# Fitting a minibinder to a DUF461 protein from Laribacter hongkongensis

This site on the DUF461 domain-containing protein of Laribacter hongkongensis posed a problem of mixed chemistry. Its strands and loops offered methionines and aromatic rings, which suit nonpolar partners, alongside arginines and acidic residues, which are costly to strip of water. A small helical binder had to accommodate both.

Target sequence: MDIFCFLLIGDFSTKANVGSIRVFDGWAWSTHDHQYGSMGFVTLSTDETMILVEANSPLVSRIEMHENFIDAYGRRGMRRLNKVKLIPKQPFVMNQNGVHLMLVGVRSKLKRGDQLPLTLVFDIDGKIKSVHTQLQIKAP

Starting binder sequence: NSVFYFDFVKNADDPEEVQSKIMAIWQSNPGGPGSIEEAKRMAREVAKDPRFREAAERALRILESI

All structures and binding effects described here came from computation rather than measurement. Each trial edited the binder and was compared with the best design so far.

## Trial 1: leucine in place of both Tyr5 and Gln27

Tyr5, in the binder's first helix, lay against target Arg75. Gln27, in the second, touched target Trp29 and Met39 and hydrogen-bonded to Ser38. The pair of edits was expected to help, and both were kept.

Leu5 packed against target Arg76, Gly77 and Met78. Leu27 retained the backbone hydrogen bonds to target Trp29 and Gln96 while nestling among Trp29, Ser38, Met39 and Pro140. Better nonpolar packing probably contributed, though this trial could not divide the credit.

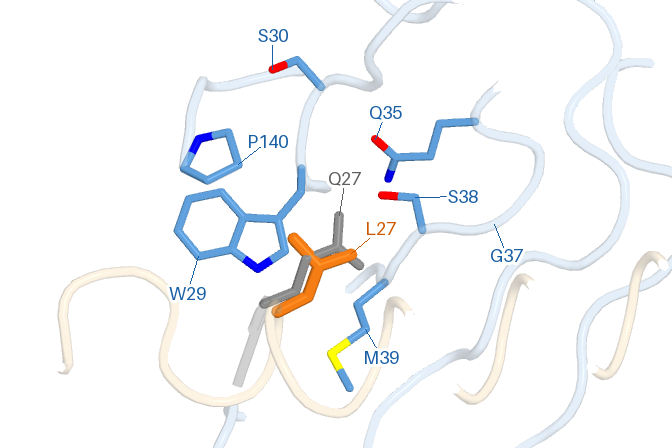
Leucine in place of Gln27 near target Trp29, Ser38, Met39 and Pro140, with the old side chain gray, the new one orange and target residues blue. Dashes in these pictures mark polar contacts in a single prediction; the discussion ignores those that don't recur across predictions.

## Trial 2: alanine in place of Glu17, glutamate in place of Leu27, aspartate in place of Ser28

All three sat in the second helix. Glu17 formed a salt bridge with target Arg62, Leu27 occupied the patch around target Trp29, and Ser28 hydrogen-bonded to target Asn68 and Gln96. This combination was expected to hurt badly and was discarded.

No reliable bound arrangement emerged. Burying new negative charges may have been costly.

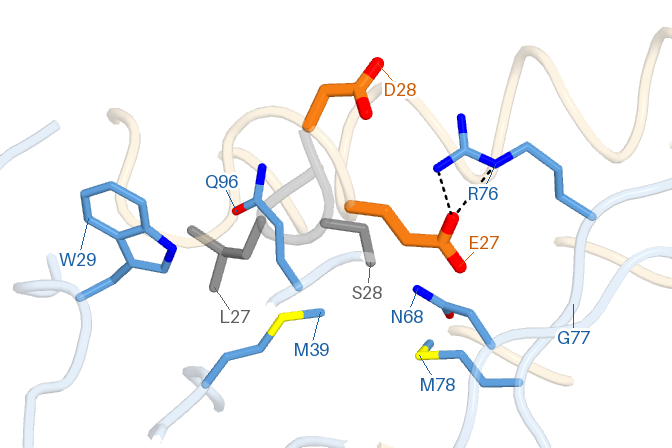
Glutamate in place of Leu27 and aspartate in place of Ser28, near target Trp29, Met39, Asn68 and Gln96.

## Trial 3: tyrosine in place of Ser2

Ser2, in the binder's opening loop, had no lasting contact with the target. The edit was expected to make little difference, so serine stayed.

Tyrosine found no steady partner either, presumably leaving its ring in solvent.

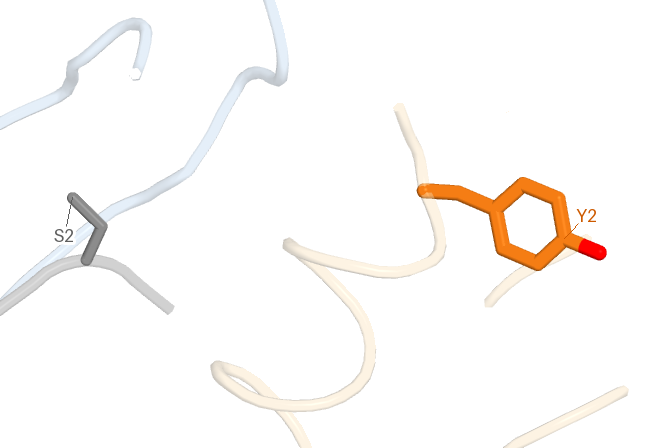
Tyrosine in place of Ser2, with the old binder laid onto the new pose and no target residue close enough to draw.

## Trial 4: arginine in place of Ser2, tryptophan in place of Glu17, glutamine in place of Glu38

Ser2 was unengaged, Glu17 paired with target Arg62 near the like-charged Glu64, and Glu38, in the third helix, paired with target Arg76. No appreciable change in binding was expected, and the edits were dropped.

Arg2 stayed free, Trp17 touched target Arg62 and Val104 and hydrogen-bonded to Glu64, and Gln38 bonded to the target's Arg76 backbone. These gains may have been offset by the lost salt bridges and the disengagement of binder Phe8.

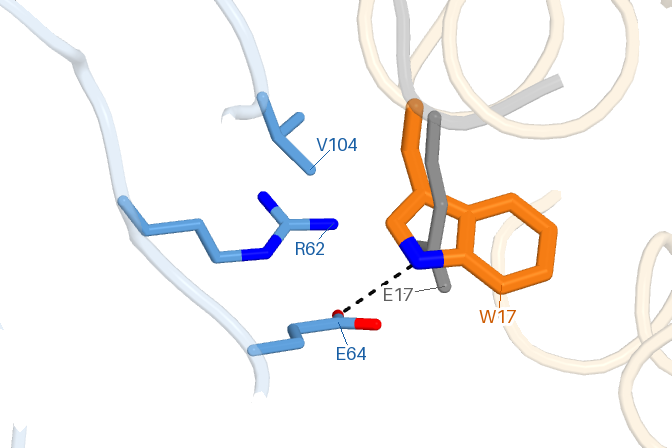
Tryptophan in place of Glu17, near target Arg62, Glu64 and Val104.

## Trial 5: arginine in place of Glu17, serine in place of Ala24

Glu17 paired with target Arg62, while Ala24, further along the helix, rested on target Met78 and Met102. Together the edits were expected to hurt severely, and neither was kept.

The complex could not be modelled with confidence. Arginine may have repelled target Arg62, or serine's hydroxyl may have suited the methionines poorly.

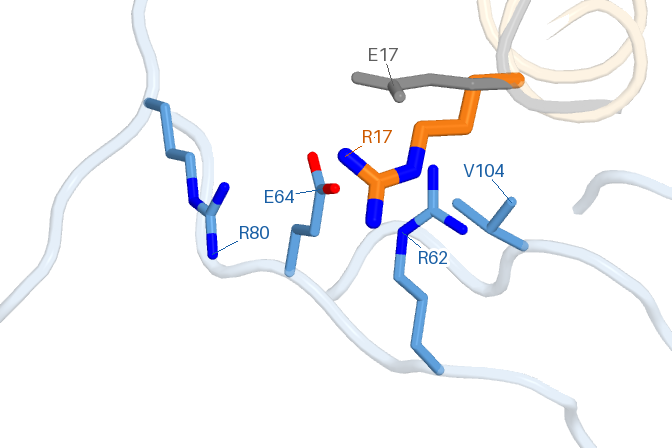
Arginine in place of Glu17 near target Arg62, Glu64 and Arg80, with the variant laid onto the earlier design's pose.

## Trial 6: glutamine in place of Leu27

Leu27 packed among target Trp29, Ser38, Met39 and Pro140. Restoring the original residue was expected to hurt, so leucine remained.

Glutamine kept the backbone bonds but no longer packed against target Ser38 or Pro140. This single edit suggested that the largely nonpolar patch preferred a hydrocarbon to an amide.

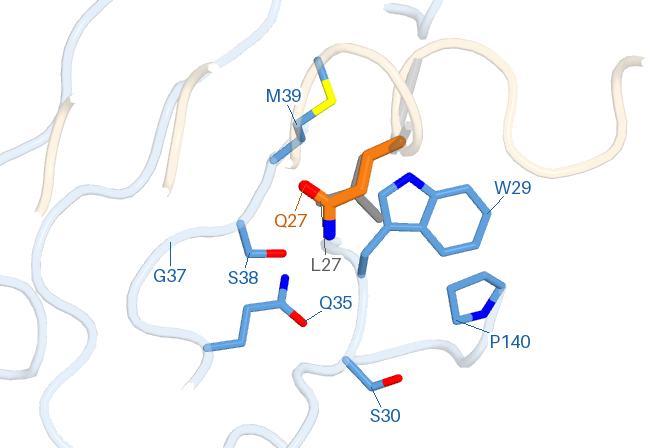
Glutamine in place of Leu27, near target Trp29, Ser38, Met39 and Pro140.

## Trial 7: tyrosine in place of Phe8

Phe8, in the first helix, lay against target His66, Met78 and Arg79. Adding a hydroxyl was expected to help, and tyrosine joined the best design so far.

The ring kept those contacts and gained a hydrogen bond to target His66, while binder Ala24 reached target Met39. The likely advantage was a polar bond added without sacrificing packing.

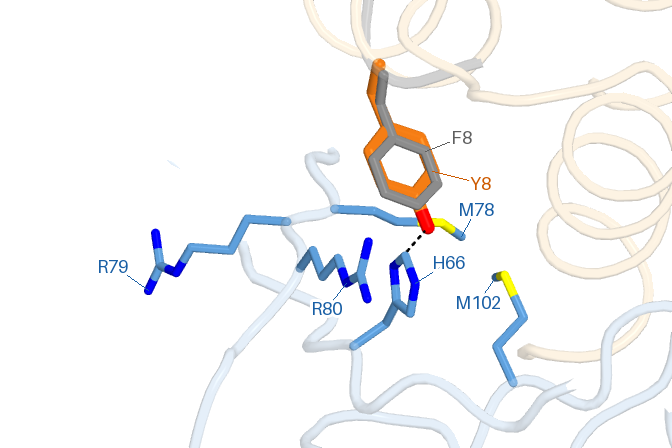
Tyrosine in place of Phe8, near target His66, Met78 and Arg79.

## Trial 8: threonine in place of Asp13, glycine in place of Ser20, alanine in place of Pro30

Asp13, in a loop, grazed target Arg80. Ser20, in the second helix, touched target Met102, and Pro30, just beyond that helix, lay against target Trp29 and Pro140. The set was expected to hurt considerably and was rejected.

Thr13 had no steady partner, Gly20 only brushed target Gly37 and Met102, and Ala30 touched target Met78 instead. The binder appeared to have shifted, perhaps because glycine loosened the helix or the loop lost proline's rigidity.

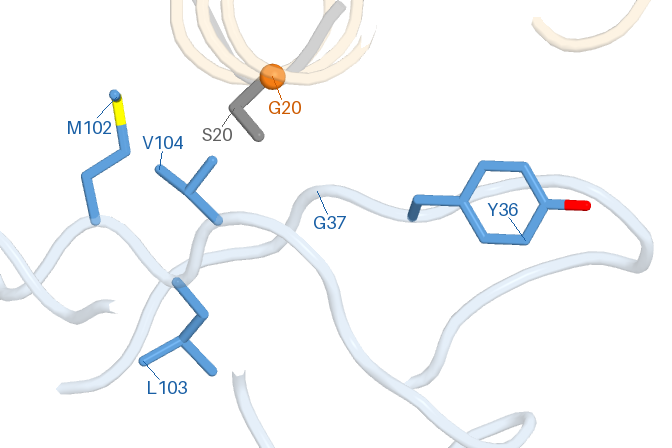
Glycine in place of Ser20, near target Gly37, Met102 and Val104.

## Trial 9: isoleucine in place of Pro30

Pro30 rested against target Trp29 and Pro140. Isoleucine was expected to hurt, and proline was retained.

Ile30 touched the same residues, but binder Ala24, Leu27 and Ser28 lost contacts with target Met39, Pro140 and Gln96, respectively. Proline's constrained backbone probably helped position the neighboring helix.

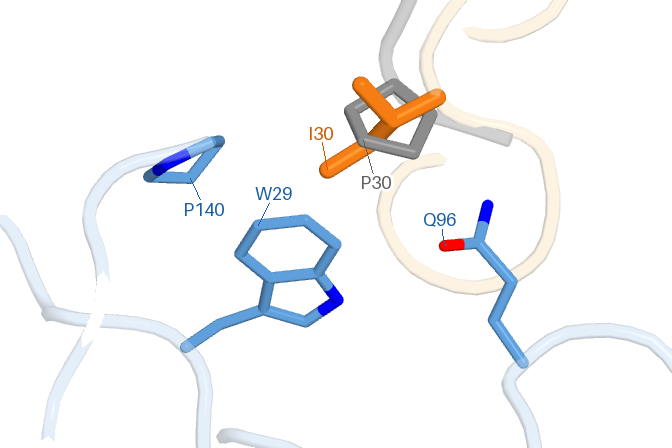
Isoleucine in place of Pro30, near target Trp29, Gln96 and Pro140.

## Trial 10: arginine in place of Phe4, phenylalanine in place of Asp14, alanine in place of Glu38

In the binder's loops, Phe4 touched target Phe69 and Gly77, and Asp14 formed a salt bridge with target Arg62. Glu38 only skimmed target Arg76. These edits were expected to hurt greatly and were set aside.

No dependable complex was predicted. Removing two acids and adding a positive charge plausibly clashed with the arginine-rich surface.

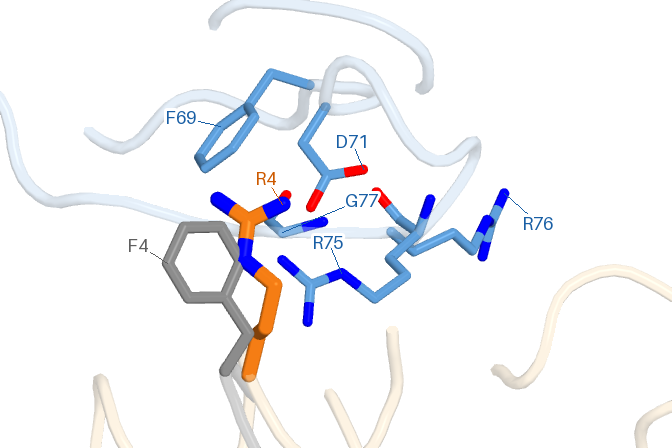
Arginine in place of Phe4 near target Phe69, Arg75 and Arg76, with the variant laid onto the earlier design's pose.

## Trial 11: glutamine in place of Leu27

With Tyr8 now present, Leu27 still touched target Trp29, Ser38, Met39 and Pro140. The reversal was again expected to hurt, and leucine stayed.

This time glutamine hydrogen-bonded to target Ser38, but that apparently did not repay the lost packing, including the contact with Pro140.

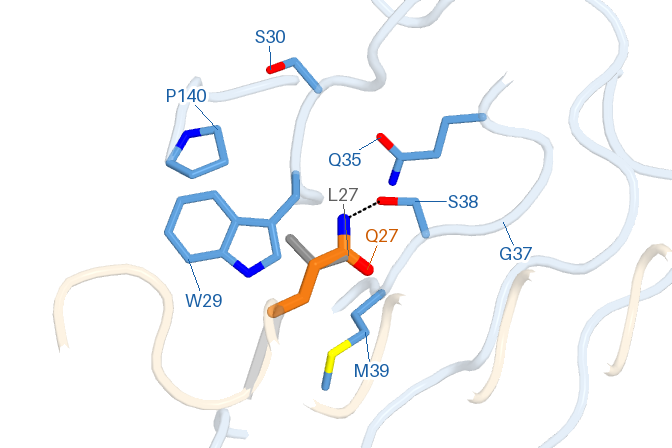
Glutamine in place of Leu27, beside target Trp29, Ser38, Met39 and Pro140.

## Trial 12: glutamate in place of Asp13

Asp13 was just within reach of target Arg80. Lengthening it was expected neither to help nor to hurt, so aspartate remained.

Glu13 formed salt bridges with target Arg62 and Arg80 but also approached Glu64. Attraction and repulsion may have roughly cancelled.

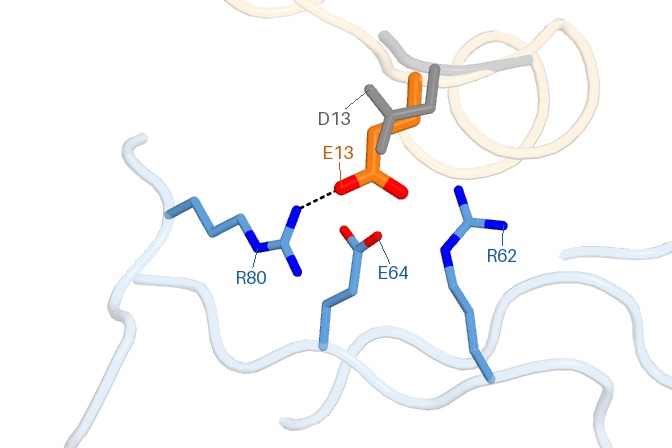
Glutamate in place of Asp13, near target Arg62, Glu64 and Arg80.

## Trial 13: phenylalanine in place of Tyr8, glutamine in place of Pro30

Tyr8 hydrogen-bonded to target His66 and touched Met78 and Arg79, while Pro30 met target Trp29 and Pro140. Changing both was expected to hurt sharply, and neither edit survived.

Phe8 lost the hydrogen bond and the Arg79 contact, and Gln30 left its patch for target Gln96. Given the earlier single edits at these positions, both losses probably mattered.

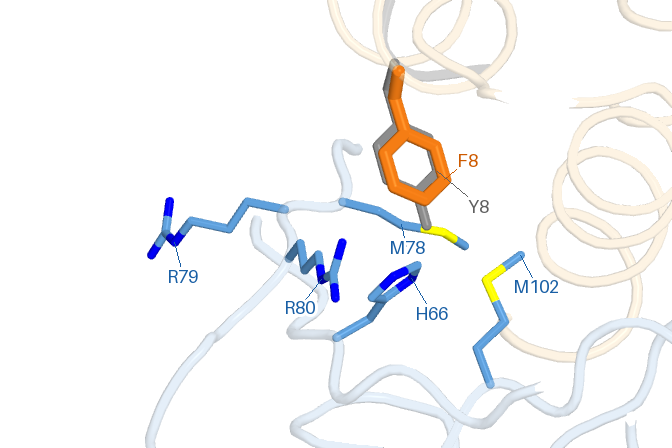
Phenylalanine in place of Tyr8, near target His66, Met78 and Arg79.

## Trial 14: leucine in place of Tyr8

Tyr8 spanned target His66, Met78 and Arg79. Leucine was expected to hurt and was not adopted.

It made no lasting target contact, and several second-helix contacts changed. Nonpolar character alone seemed insufficient without the ring's reach and its hydroxyl.

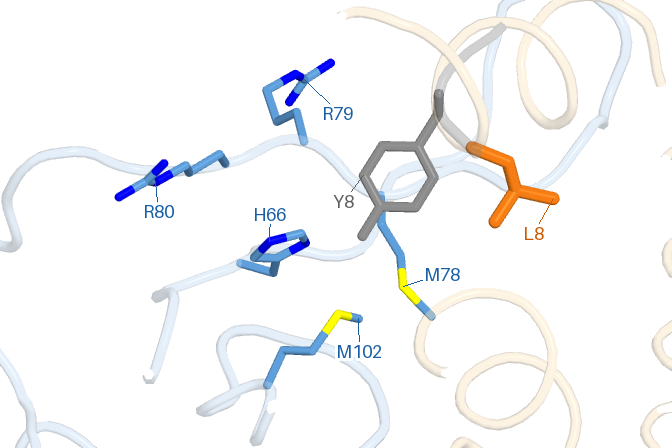
Leucine in place of Tyr8, near target His66, Met78 and Arg79.

## Trial 15: methionine in place of Arg58, histidine in place of Ile62

In the fourth helix, Arg58 touched target His34 and Tyr36, and Ile62 touched target His32 and Gln35. The pair was expected to hurt substantially and was discarded.

Met58 kept only the His34 contact. His62 hydrogen-bonded to the target backbone from Asp33 to Gln35, but both it and binder Ile66 were now off target His32. The new bonds may not have covered the cost of lost packing.

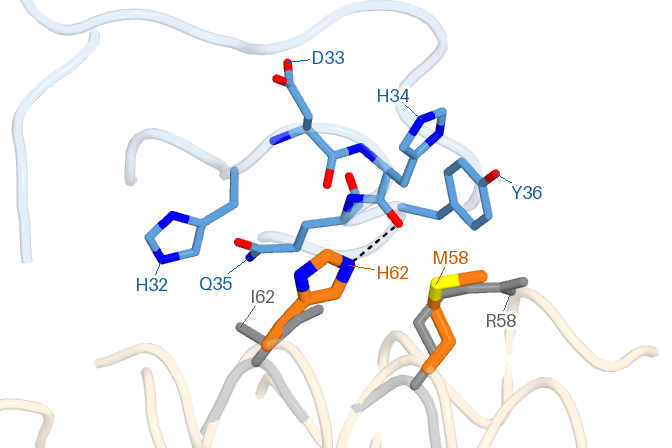
Histidine in place of Ile62 and methionine in place of Arg58, near target His32, His34, Gln35 and Tyr36.

## Trial 16: valine in place of Asp14, methionine in place of Ile25

Asp14 paired with target Arg62, and Ile25, in the second helix, brushed target Arg76 and Met78. These edits were expected to hurt heavily, and both were dropped.

No trustworthy pose was found. As in trial 10, the Asp14 salt bridge was removed, making it a suspect, though neither trial isolated it.

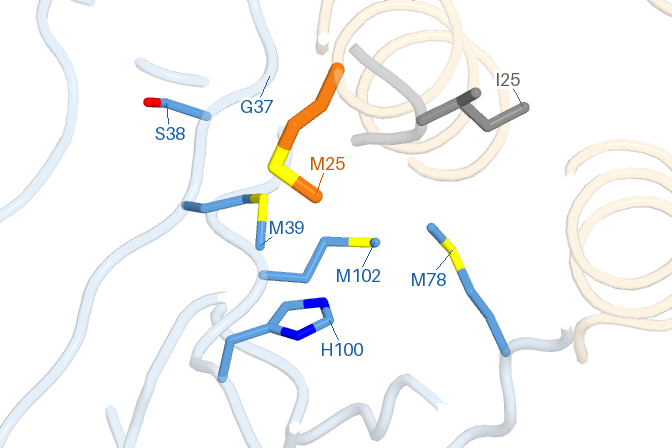
Methionine in place of Ile25 near target Met39, Met78 and Met102, with the variant laid onto the earlier design's pose.

## Trial 17: glutamine in place of Glu17, isoleucine in place of Met42, valine in place of Ile62

Glu17 paired with target Arg62 but sat close to Glu64. Met42, in the third helix, had no steady target contact, and Ile62 touched target His32 and Gln35. The combination was expected to help, and all three edits were carried forward.

Gln17 hydrogen-bonded to target Glu64, Ile42 remained unengaged, and Val62 touched target His34 and Gln35. Binder Asp13 gained a salt bridge with target Arg80. Trading repulsion for a hydrogen bond plausibly contributed, but no edit could be credited alone.

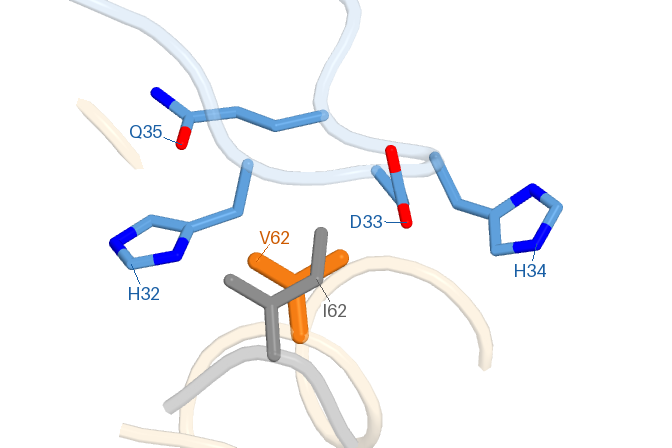
Valine in place of Ile62, near target His32, His34 and Gln35.

## Trial 18: histidine in place of Asn1, phenylalanine in place of Trp26, isoleucine in place of Val62

Asn1, at the binder's tip, had no steady partner. Trp26, in the second helix, touched target His32 and Pro140, and Val62 touched target His34 and Gln35. The edits were expected to hurt and were not kept.

Neither His1 nor Phe26 engaged the target, Ile62 returned to target His32 and Gln35, and binder Leu27 lost target Pro140. The smaller ring at position 26 was a likely cause, though it was not tested alone.

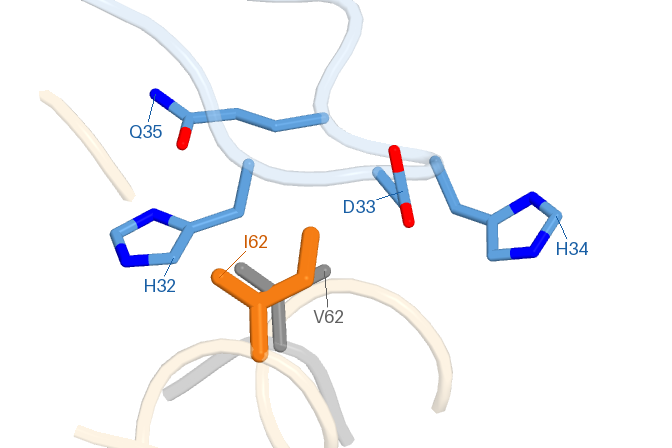
Isoleucine in place of Val62, near target His32, His34 and Gln35.

## The final design

The best design came from trial 17 and carried Leu5, Tyr8, Gln17, Leu27, Ile42 and Val62. It had a confidently modelled interface and was predicted to bind far better than the starting design.

Final binder sequence: NSVFLFDYVKNADDPEQVQSKIMAIWLSNPGGPGSIEEAKRIAREVAKDPRFREAAERALRVLESI

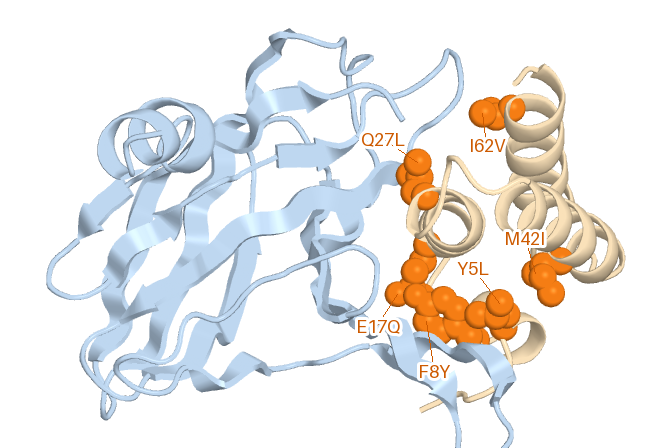
The whole final complex, with the target pale blue, the binder pale orange and side chains that differ from the start as orange spheres.

## What the predictions favored

Single edits gave the clearest evidence. The predictions favored tyrosine at binder position 8 to pack against and hydrogen-bond to target His66, nonpolar leucine at 27 beside target Trp29, Met39 and Pro140, and rigid proline at 30.

Evidence from combined edits was less certain. It favored leucine at binder position 5 and alanine at 24 against target Met78, an acid at 14 for target Arg62, and a neutral hydrogen-bonding side chain at 17 for target Glu64. It also supported serine at 20, tryptophan at 26, and arginine at 58 with a branched nonpolar residue at 62 against the target loop from His32 to Tyr36.

The predictions argued for avoiding polar side chains at binder position 27, removal of the ring at 8 or the proline at 30, and probably added positive charge near the target's arginines. Extra hydrogen bonds or salt bridges brought no predicted benefit when they came with lost packing or nearby like charges.